Biochemist: What is the target, and where does the binder sit?

Structural biologist: It is a nuclear transport factor 2 family protein from Actinomycetota, possibly one domain of it. The site spans helices, a strand and neighbouring loops.

Biochemist: The target sequence is: MTTTINLEATVDTWLQAYGETDAAARTALIEQVWAPEGVLVDPPFTGTGHAEIAALAGAAQGQFPGHTFRRTSELDAHHDLARYTWELVGPDGTVAVAGTDVVLVGGDGKLQYVAGFFGEPAARAA

The 94-residue minibinder starts as: DAREALEEYYEKIKELLEKYADKDKDVDKKEIKEILRKLHEEQLEKVKDNPFVTQYVKFLYFVFIEVILSDDGDDKLSEDDFNFMKRLVEDLFK

Co-folded model of the target and the binder:
């Protein structure tokens, strides 16, 4: 028996959860793609497990009503790690925030760890 | 300064959450939500000149509302919920 892991779909489902205004539907998306002990690190906050991650996603929706995340790069993946860029886009198409996620995926294809970074690193001082 | 304002906000939220957990006070979820809203508005005024801090205060308010509203079958916050809310405020000082 072969299990197919679709990491792109997993990441895109996680990003979709941020835009889901129905709390139960948001939790269902998170349970679909997050390991039960998974850790989300979106500076400065952390959440561990489905309930905390769902609360953080819900708060982001409340803070940015009508906004959605979209992935703006292909996945750059090796071993159990991937990174990708994203944008938080308002209902008028304005990009409010852009950033990068680094993710660790478990053997079951679920997210174990997601670390977000806002914007771009500062240039190295001359 | 912004750190002092956030520490005051944390202490007020901690007192509120402890009162909510105390059944003898008979504080319902609608009442605690209104008190939290008023504390949130007060804090926003104190930090209005720092947009970054303002966004964190707004985010914390929404997390607290999500946690409080999700606790339907019990008039008390779970220990896990309480510890999560405390950690979120402490994270601002790291």
């Amino acid at each position: 028996m072969t299990t197919t892991i679709n990491l792109e779909a997993t990441v895109d489902t996680w990003l979709q959860a941020y835009g889901e205004t129905d709390a139960a539907a948001r939790t269902a998306l998170i349970e679909q793609v997050w390991a039960p002990e998974g850790v989300l690190v979106d500076p400065p906050f952390t959440g561990t497990g489905h309930a905390e991650i769902a609360a953080l996603a819900g708060a982001a929706q409340g803070q940015f009503p009508g906004h959605t995340f979209r992935r703006t790069s292909e996945l750059d993946a090796h071993h159990d790690l991937a990174r990708y860029t994203w944008e938080l886009v308002g209902p008028d198409g304005t990009v409010a925030v852009a950033g990068t996620d680094v993710v660790l995926v478990g053997g079951d294809g679920k997210l174990q760890y997601v670390a977000g970074f806002f914007g771009e690193p500062a240039a190295r001082a001359a | 300064d912004a750190r002092e304002a956030l520490e005051e906000y944390y202490e007020k939220i901690k007192e509120l959450l402890e009162k909510y957990a105390d059944k003898d006070k008979d504080v319902d979820k609608k009442e605690i939500k209104e008190i939290l809203r008023k504390l949130h508005e007060e804090q926003l005024e104190k930090v209005k000149d720092n947009p970054f801090v303002t966004q964190y205060v707004k985010f914390l308010y929404f997390v607290f509302i999500e946690v409080i509203l999700s606790d339907d079958g019990d008039d008390k916050l779970s220990e896990d919920d309480f510890n999560f809310m405390k950690r979120l405020v402490e994270d601002l000082f790291k």

Structural biologist: All structures here are predictions, and every effect on binding comes from a computed interface score rather than a measurement. Each trial changes the best binder so far, the template.

Biochemist: What comes of phenylalanine 62 to glutamine, phenylalanine 84 to tyrosine, leucine 88 to glutamate and aspartate 91 to phenylalanine?

Structural biologist: The variant is far inferior by the score and cannot be placed reliably. In the template, Leu88 and Asp91 of helix 4 lie against target Phe45. A charge at 88 may suit that ring poorly, but no change is isolated.

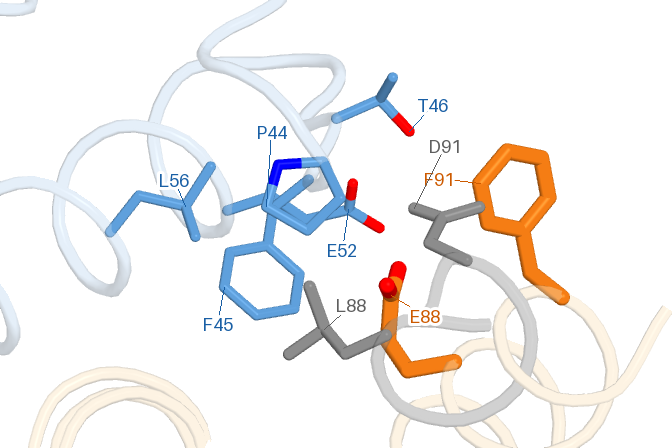
Aspartate 91 to phenylalanine and leucine 88 to glutamate, overlaid on the template's pose, with old side chains gray, new ones orange and target residues, including Phe45 and Thr46, blue. In every panel, a dashed line is a polar contact in that particular model; the description keeps to bonds found in a majority of the models.

Biochemist: And leucine 60 to tyrosine with glutamate 66 to glutamine, in helix 3?

Structural biologist: Far inferior by the score, with no dependable pose. Leu60 touches target Phe45 in the template, while Glu66 has no steady partner, so crowding by tyrosine is one possibility.

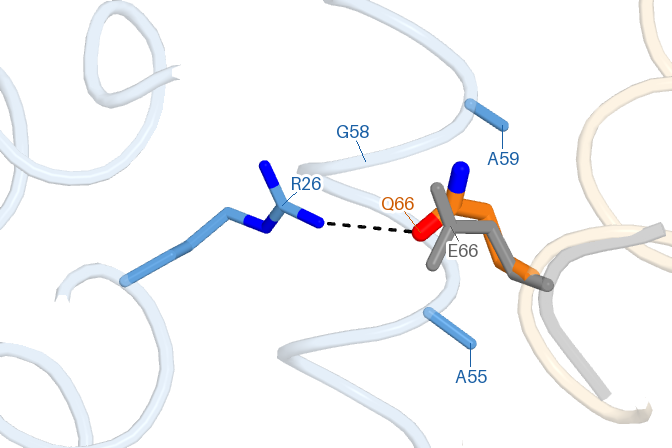
Glutamate 66 to glutamine, near target Arg26 and Ala55.

Biochemist: What about glutamine 55 to phenylalanine, phenylalanine 62 to asparagine, valine 67 to threonine and serine 70 to leucine, along helix 3?

Structural biologist: That is superior by the score and becomes the template. Phe55 keeps the backbone hydrogen bond to target Gln63 and adds packing against Gln63 and Phe64. Asn62 stays on target Ala59 and gains a hydrogen bond to Gln63. Leu70 reaches target Ala54 and Ala55, where serine has no lasting contact, though Thr67 only grazes Ala55. Added nonpolar coverage and amide pairing plausibly share the credit.

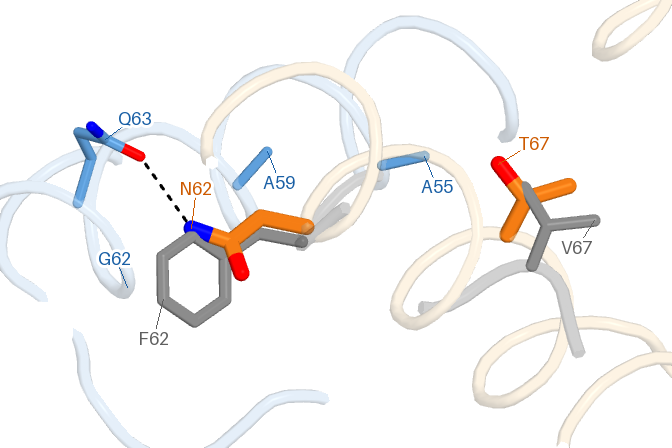
Phenylalanine 62 to asparagine and valine 67 to threonine, with target Ala55, Ala59 and Gln63.

Biochemist: How do phenylalanine 59 to tyrosine, leucine 69 to alanine, arginine 87 to tryptophan and leucine 92 to isoleucine fare?

Structural biologist: They are inferior by the score. Trp87, in helix 4, rests on target Thr46 but gives up arginine's hydrogen bond to that backbone and its salt bridge with Glu52, a likely cost. Tyr59 gains contact with target Pro44 while Ile92 loses it.

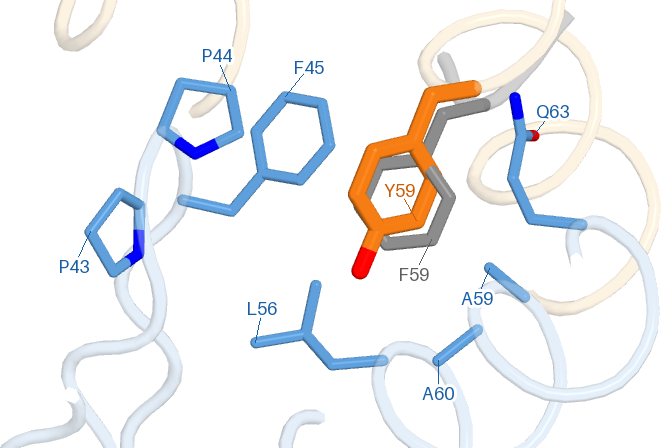
Phenylalanine 59 to tyrosine, among target Pro44, Phe45 and Gln63.

Biochemist: Take lysine 12 to phenylalanine, phenylalanine 55 to histidine, leucine 69 to lysine and leucine 70 to asparagine.

Structural biologist: By the score, that is far inferior. His55 preserves phenylalanine's contacts and adds a hydrogen bond, while positions 12 and 69 have no steady partners. But Asn70 lets go of target Ala54 and Ala55, whose methyl groups probably prefer leucine, and binder Phe59 loses its backbone hydrogen bond to target Gln63.

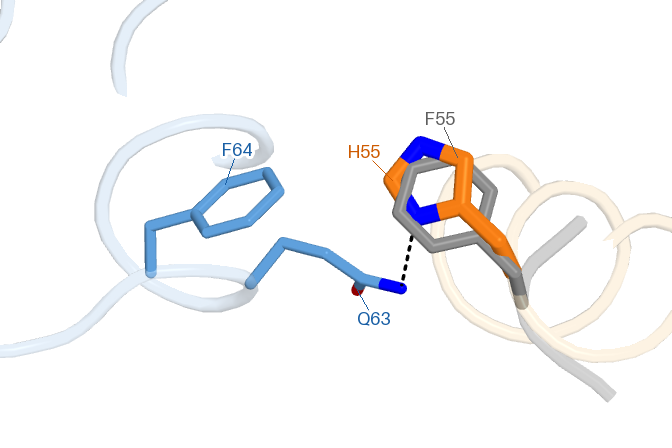
Phenylalanine 55 to histidine, beside target Gln63 and Phe64.

Biochemist: And asparagine 62 to aspartate, leucine 70 to phenylalanine, arginine 87 to lysine and leucine 92 to tryptophan?

Structural biologist: This trial is far inferior by the score, and its pose is uncertain. Aspartate lacks the amide that Asn62 offers target Gln63, and lysine may not span target Thr46 and Glu52 as arginine does. The bulky new rings could also matter.

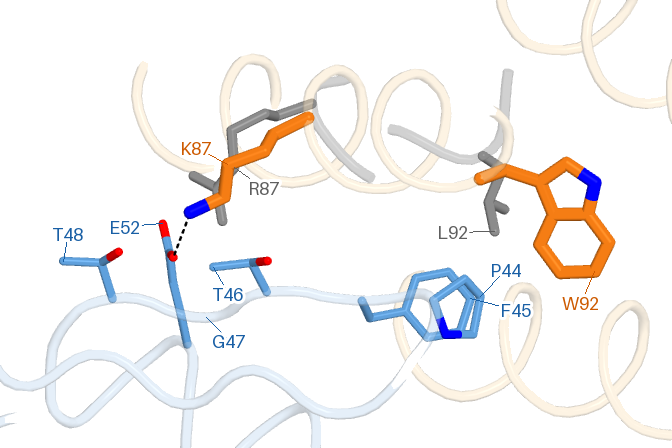
Arginine 87 to lysine and leucine 92 to tryptophan, with target Phe45, Thr46 and Glu52.

Biochemist: What happens with phenylalanine 59 to leucine and leucine 88 to valine?

Structural biologist: The pair is superior by the score and is carried forward. Both smaller side chains still meet target Phe45. Leu59 also keeps target Ala59 and Gln63, though not Ala60. Binder Asn62 gains a hydrogen bond to the backbone of target Ala59, while binder Leu60 slips off Phe45. Less bulk may let the helices settle better.

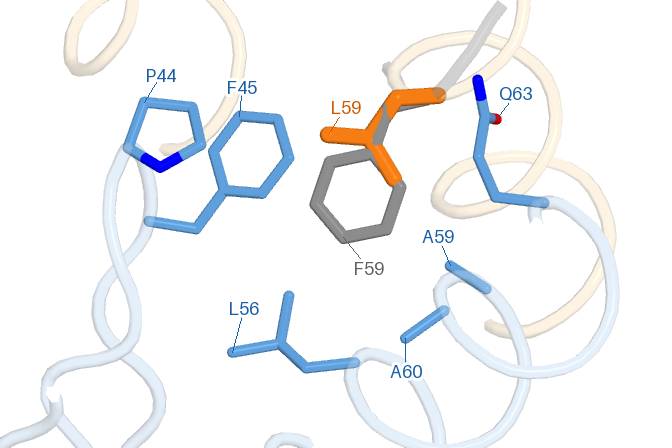
Phenylalanine 59 to leucine, with target Phe45, Ala59 and Gln63.

Biochemist: Then phenylalanine 55 to arginine, glutamate 66 to aspartate, leucine 69 to valine and aspartate 91 to leucine?

Structural biologist: Far inferior by the score, without a trustworthy placement. In this template, Glu66 forms a salt bridge with target Arg26, which the shorter aspartate might miss. Arginine also replaces the ring lying against target Phe64.

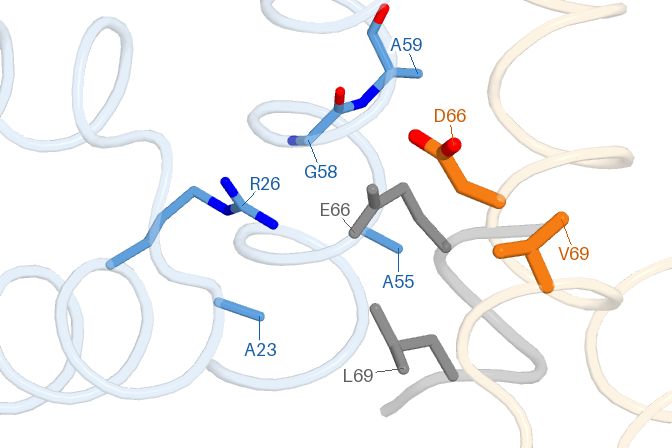
Glutamate 66 to aspartate and leucine 69 to valine, near target Ala23 and Arg26.

Biochemist: How about leucine 60 to asparagine, valine 63 to leucine, leucine 70 to glutamine and leucine 92 to methionine?

Structural biologist: The score rates it far inferior. Leu63 adds target Ala55 to its contacts, but Gln70 leaves Ala54 and Ala55, Met92 loses target Phe45, and Asn60 merely brushes it. Binder Glu66 also loses its salt bridge. Again, a polar side chain at 70 seems a poor match for the alanines.

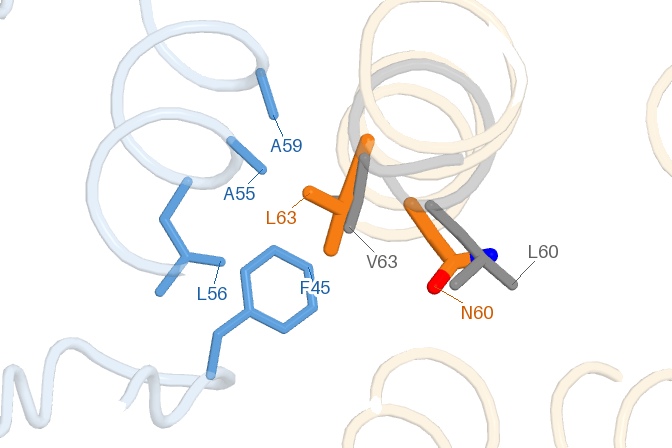
Valine 63 to leucine and leucine 60 to asparagine, with target Phe45, Ala55 and Leu56.

Biochemist: What of tyrosine 10 to histidine, glutamate 18 to aspartate, isoleucine 65 to methionine and serine 78 to glutamate?

Structural biologist: Superior by the score, this becomes the template. Positions 10 and 18 lie in helix 1, 65 in helix 3 and 78 in a loop, and none steadily touches the target before or after. Binder Leu60 regains target Phe45 as Leu92 loses it. The contacts do not explain the gain.

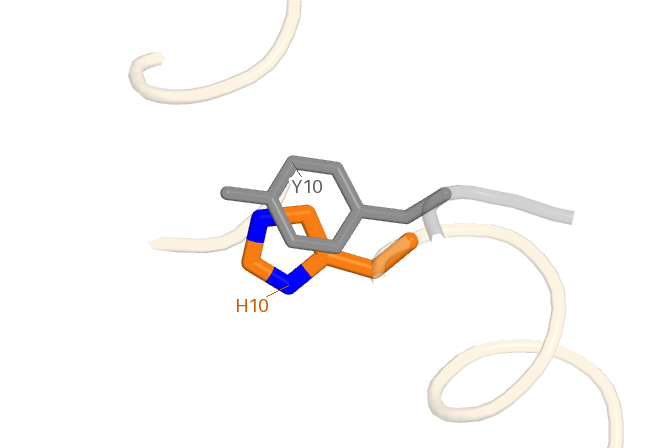
Tyrosine 10 to histidine, with no target residue close enough to draw.

Biochemist: Consider lysine 58 to glutamate, leucine 60 to lysine, leucine 70 to phenylalanine and arginine 87 to tyrosine.

Structural biologist: That set is far inferior by the score, and no clear pose emerges. Tyrosine cannot reproduce Arg87's salt bridge with target Glu52, and Lys60 puts a charge where leucine meets target Phe45. Either could hurt.

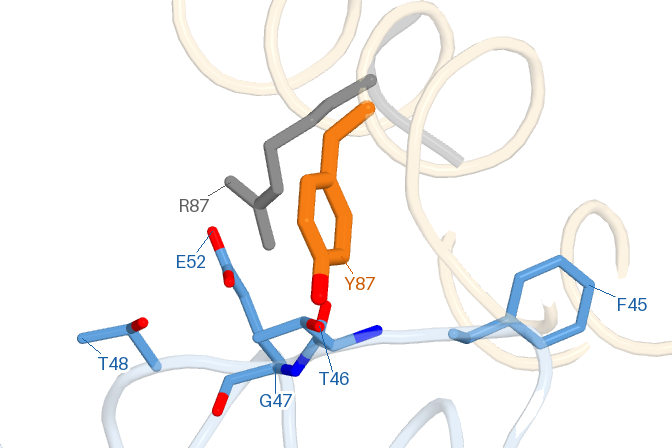
Arginine 87 to tyrosine, overlaid on the template's pose, near target Thr46 and Glu52.

Biochemist: And lysine 58 to arginine, leucine 59 to tryptophan, glutamate 66 to aspartate and phenylalanine 84 to isoleucine?

Structural biologist: Also far inferior by the score, with the placement unresolved. Tryptophan may overfill Leu59's space between target Phe45 and Gln63. The changes also shorten the acid facing target Arg26 and remove helix 4's ring from target Glu52 and Leu56.

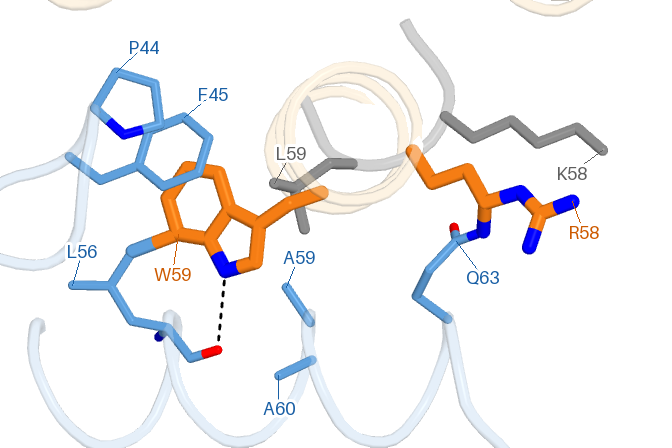
Leucine 59 to tryptophan and lysine 58 to arginine, with target Phe45 and Gln63.

Biochemist: Where do leucine 59 to histidine, leucine 60 to tryptophan, glutamate 66 to aspartate and arginine 87 to tyrosine lead?

Structural biologist: To a design far inferior by the score, whose contacts cannot be read reliably. Rings replace two leucines at target Phe45, and both salt-bridging residues change, so shape and charge may suffer together.

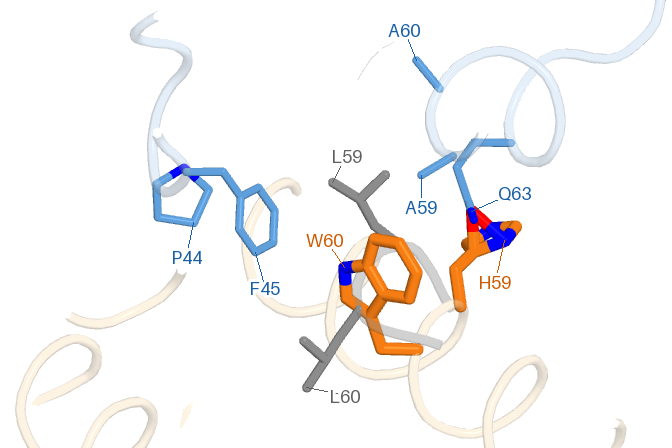
Leucine 59 to histidine and leucine 60 to tryptophan, near target Pro44 and Phe45.

Biochemist: What about leucine 60 to valine, phenylalanine 84 to leucine, valine 88 to proline and leucine 92 to valine?

Structural biologist: By the score it is far inferior, and it lacks a convincing pose. The original residues cover target Pro44, Phe45 and Leu56. Smaller ones may fall short, and proline probably distorts helix 4.

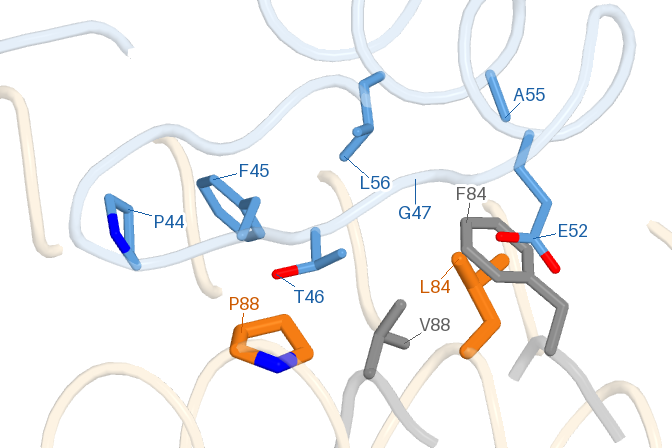
Phenylalanine 84 to leucine and valine 88 to proline, with target Phe45, Glu52 and Leu56.

Biochemist: And leucine 60 to methionine, leucine 70 to methionine, aspartate 91 to serine and leucine 92 to alanine?

Structural biologist: The result is far inferior by the score. Both methionines retain the leucines' contacts, but Ser91 and Ala92 only skim the target. The backbone of target Thr46 loses its hydrogen bonds from binder positions 87 and 91, which suggests the trouble lies in helix 4.

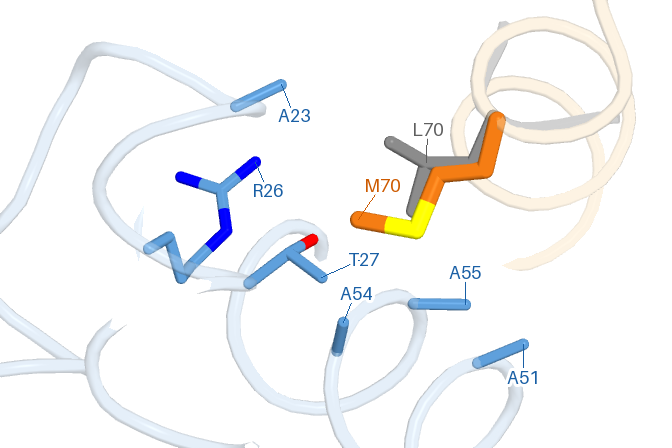
Leucine 70 to methionine, beside target Ala54 and Ala55.

Biochemist: How do phenylalanine 55 to threonine, asparagine 62 to proline, leucine 70 to methionine and valine 88 to phenylalanine compare?

Structural biologist: They are far inferior by the score, with no assured pose. Proline removes the amide bonding to target Ala59 and Gln63 and may kink helix 3. Thr55 offers target Phe64 less surface, and Phe88 could crowd target Phe45.

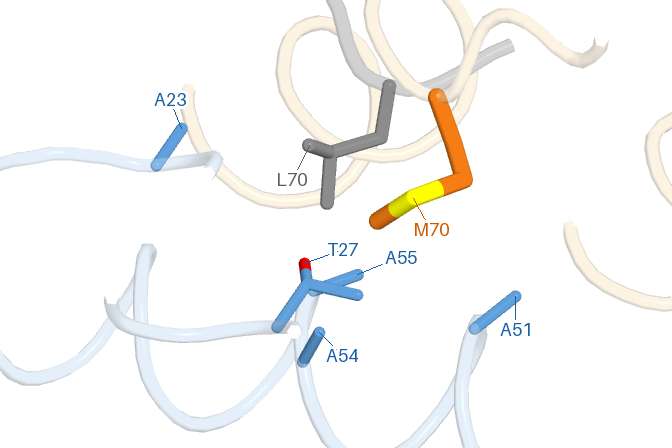
Leucine 70 to methionine, with target Ala51, Ala54 and Ala55.

Biochemist: Then leucine 59 to isoleucine, arginine 87 to methionine, aspartate 91 to phenylalanine and leucine 92 to lysine?

Structural biologist: Far inferior by the score, and the arrangement is uncertain. Both side chains that bond to target Thr46 become nonpolar, and a charge replaces the leucine on target Pro44. That probably mismatches helix 4 with the strand.

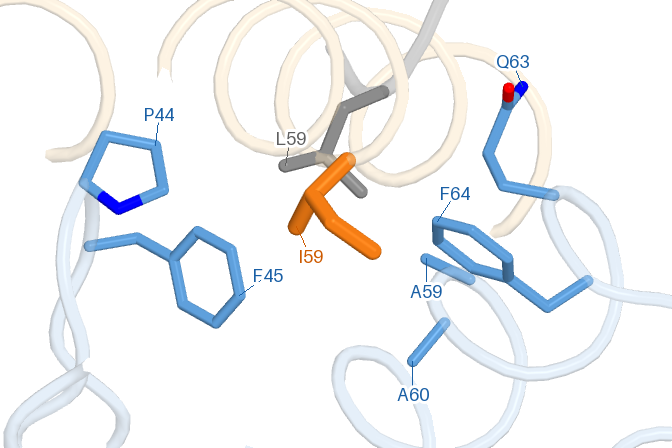
Leucine 59 to isoleucine, among target Phe45, Ala59 and Gln63.

Biochemist: What comes of leucine 39 to alanine and leucine 60 to threonine?

Structural biologist: It is about level by the score, so the template stays. Position 39, in helix 2, has no steady target contact either way. Thr60 only grazes target Phe45, suggesting that leucine's fuller contact is dispensable, and that its loss alone may not explain the earlier setbacks.

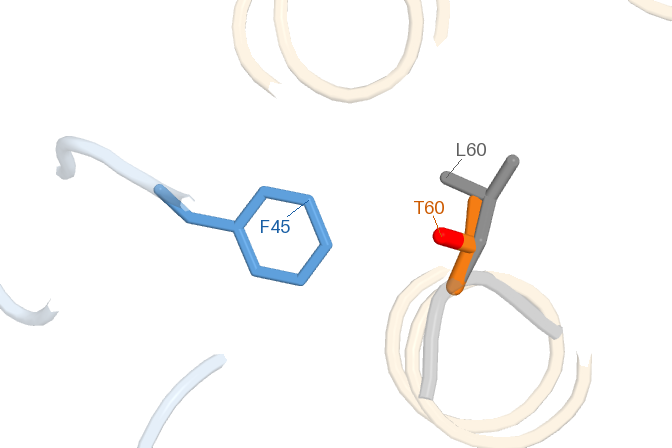
Leucine 60 to threonine, beside target Phe45.

Biochemist: Which design is best overall?

Structural biologist: The current template, far superior to the start by the score, with a confidently predicted interface. It combines Phe55, Asn62, Thr67 and Leu70, then Leu59 and Val88, then His10, Asp18, Met65 and Glu78.

Its sequence is: DAREALEEYHEKIKELLDKYADKDKDVDKKEIKEILRKLHEEQLEKVKDNPFVTFYVKLLYNVFMETILLDDGDDKLEEDDFNFMKRVVEDLFK

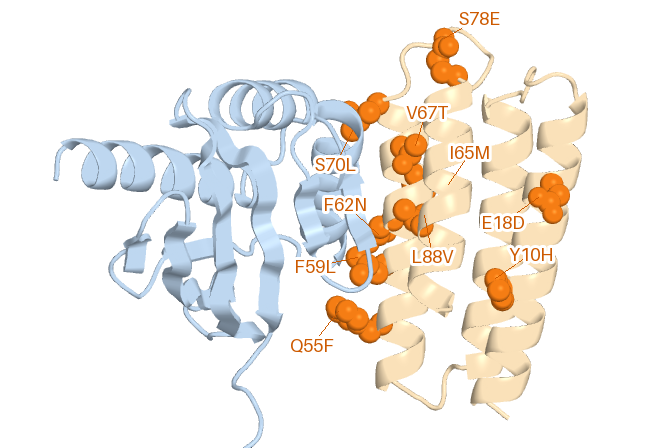
The whole final complex, target pale blue and binder pale orange, with side chains that differ from the start as orange spheres.

Biochemist: So what does this target want from a binder?

Structural biologist: The predictions favor moderately sized nonpolar side chains around target Phe45, here binder Leu59, Val63 and Val88, flanked by Tyr56 and Leu92 on target Pro44 and Phe84 on target Leu56. They also favor a ring at binder 55 against target Phe64, and leucine at 70 over target Ala54 and Ala55.

The favored polar pairs, binder first, are Asn62 with Gln63, Glu66 with Arg26, Arg87 with Glu52, and both Arg87 and Asp91 with the Thr46 backbone.

They argue against prolines in the interface helices, large rings at binder 59 or 60, polar residues at 70, and giving up those salt bridges and backbone bonds. Because the changes come in groups, each single-position preference remains an inference.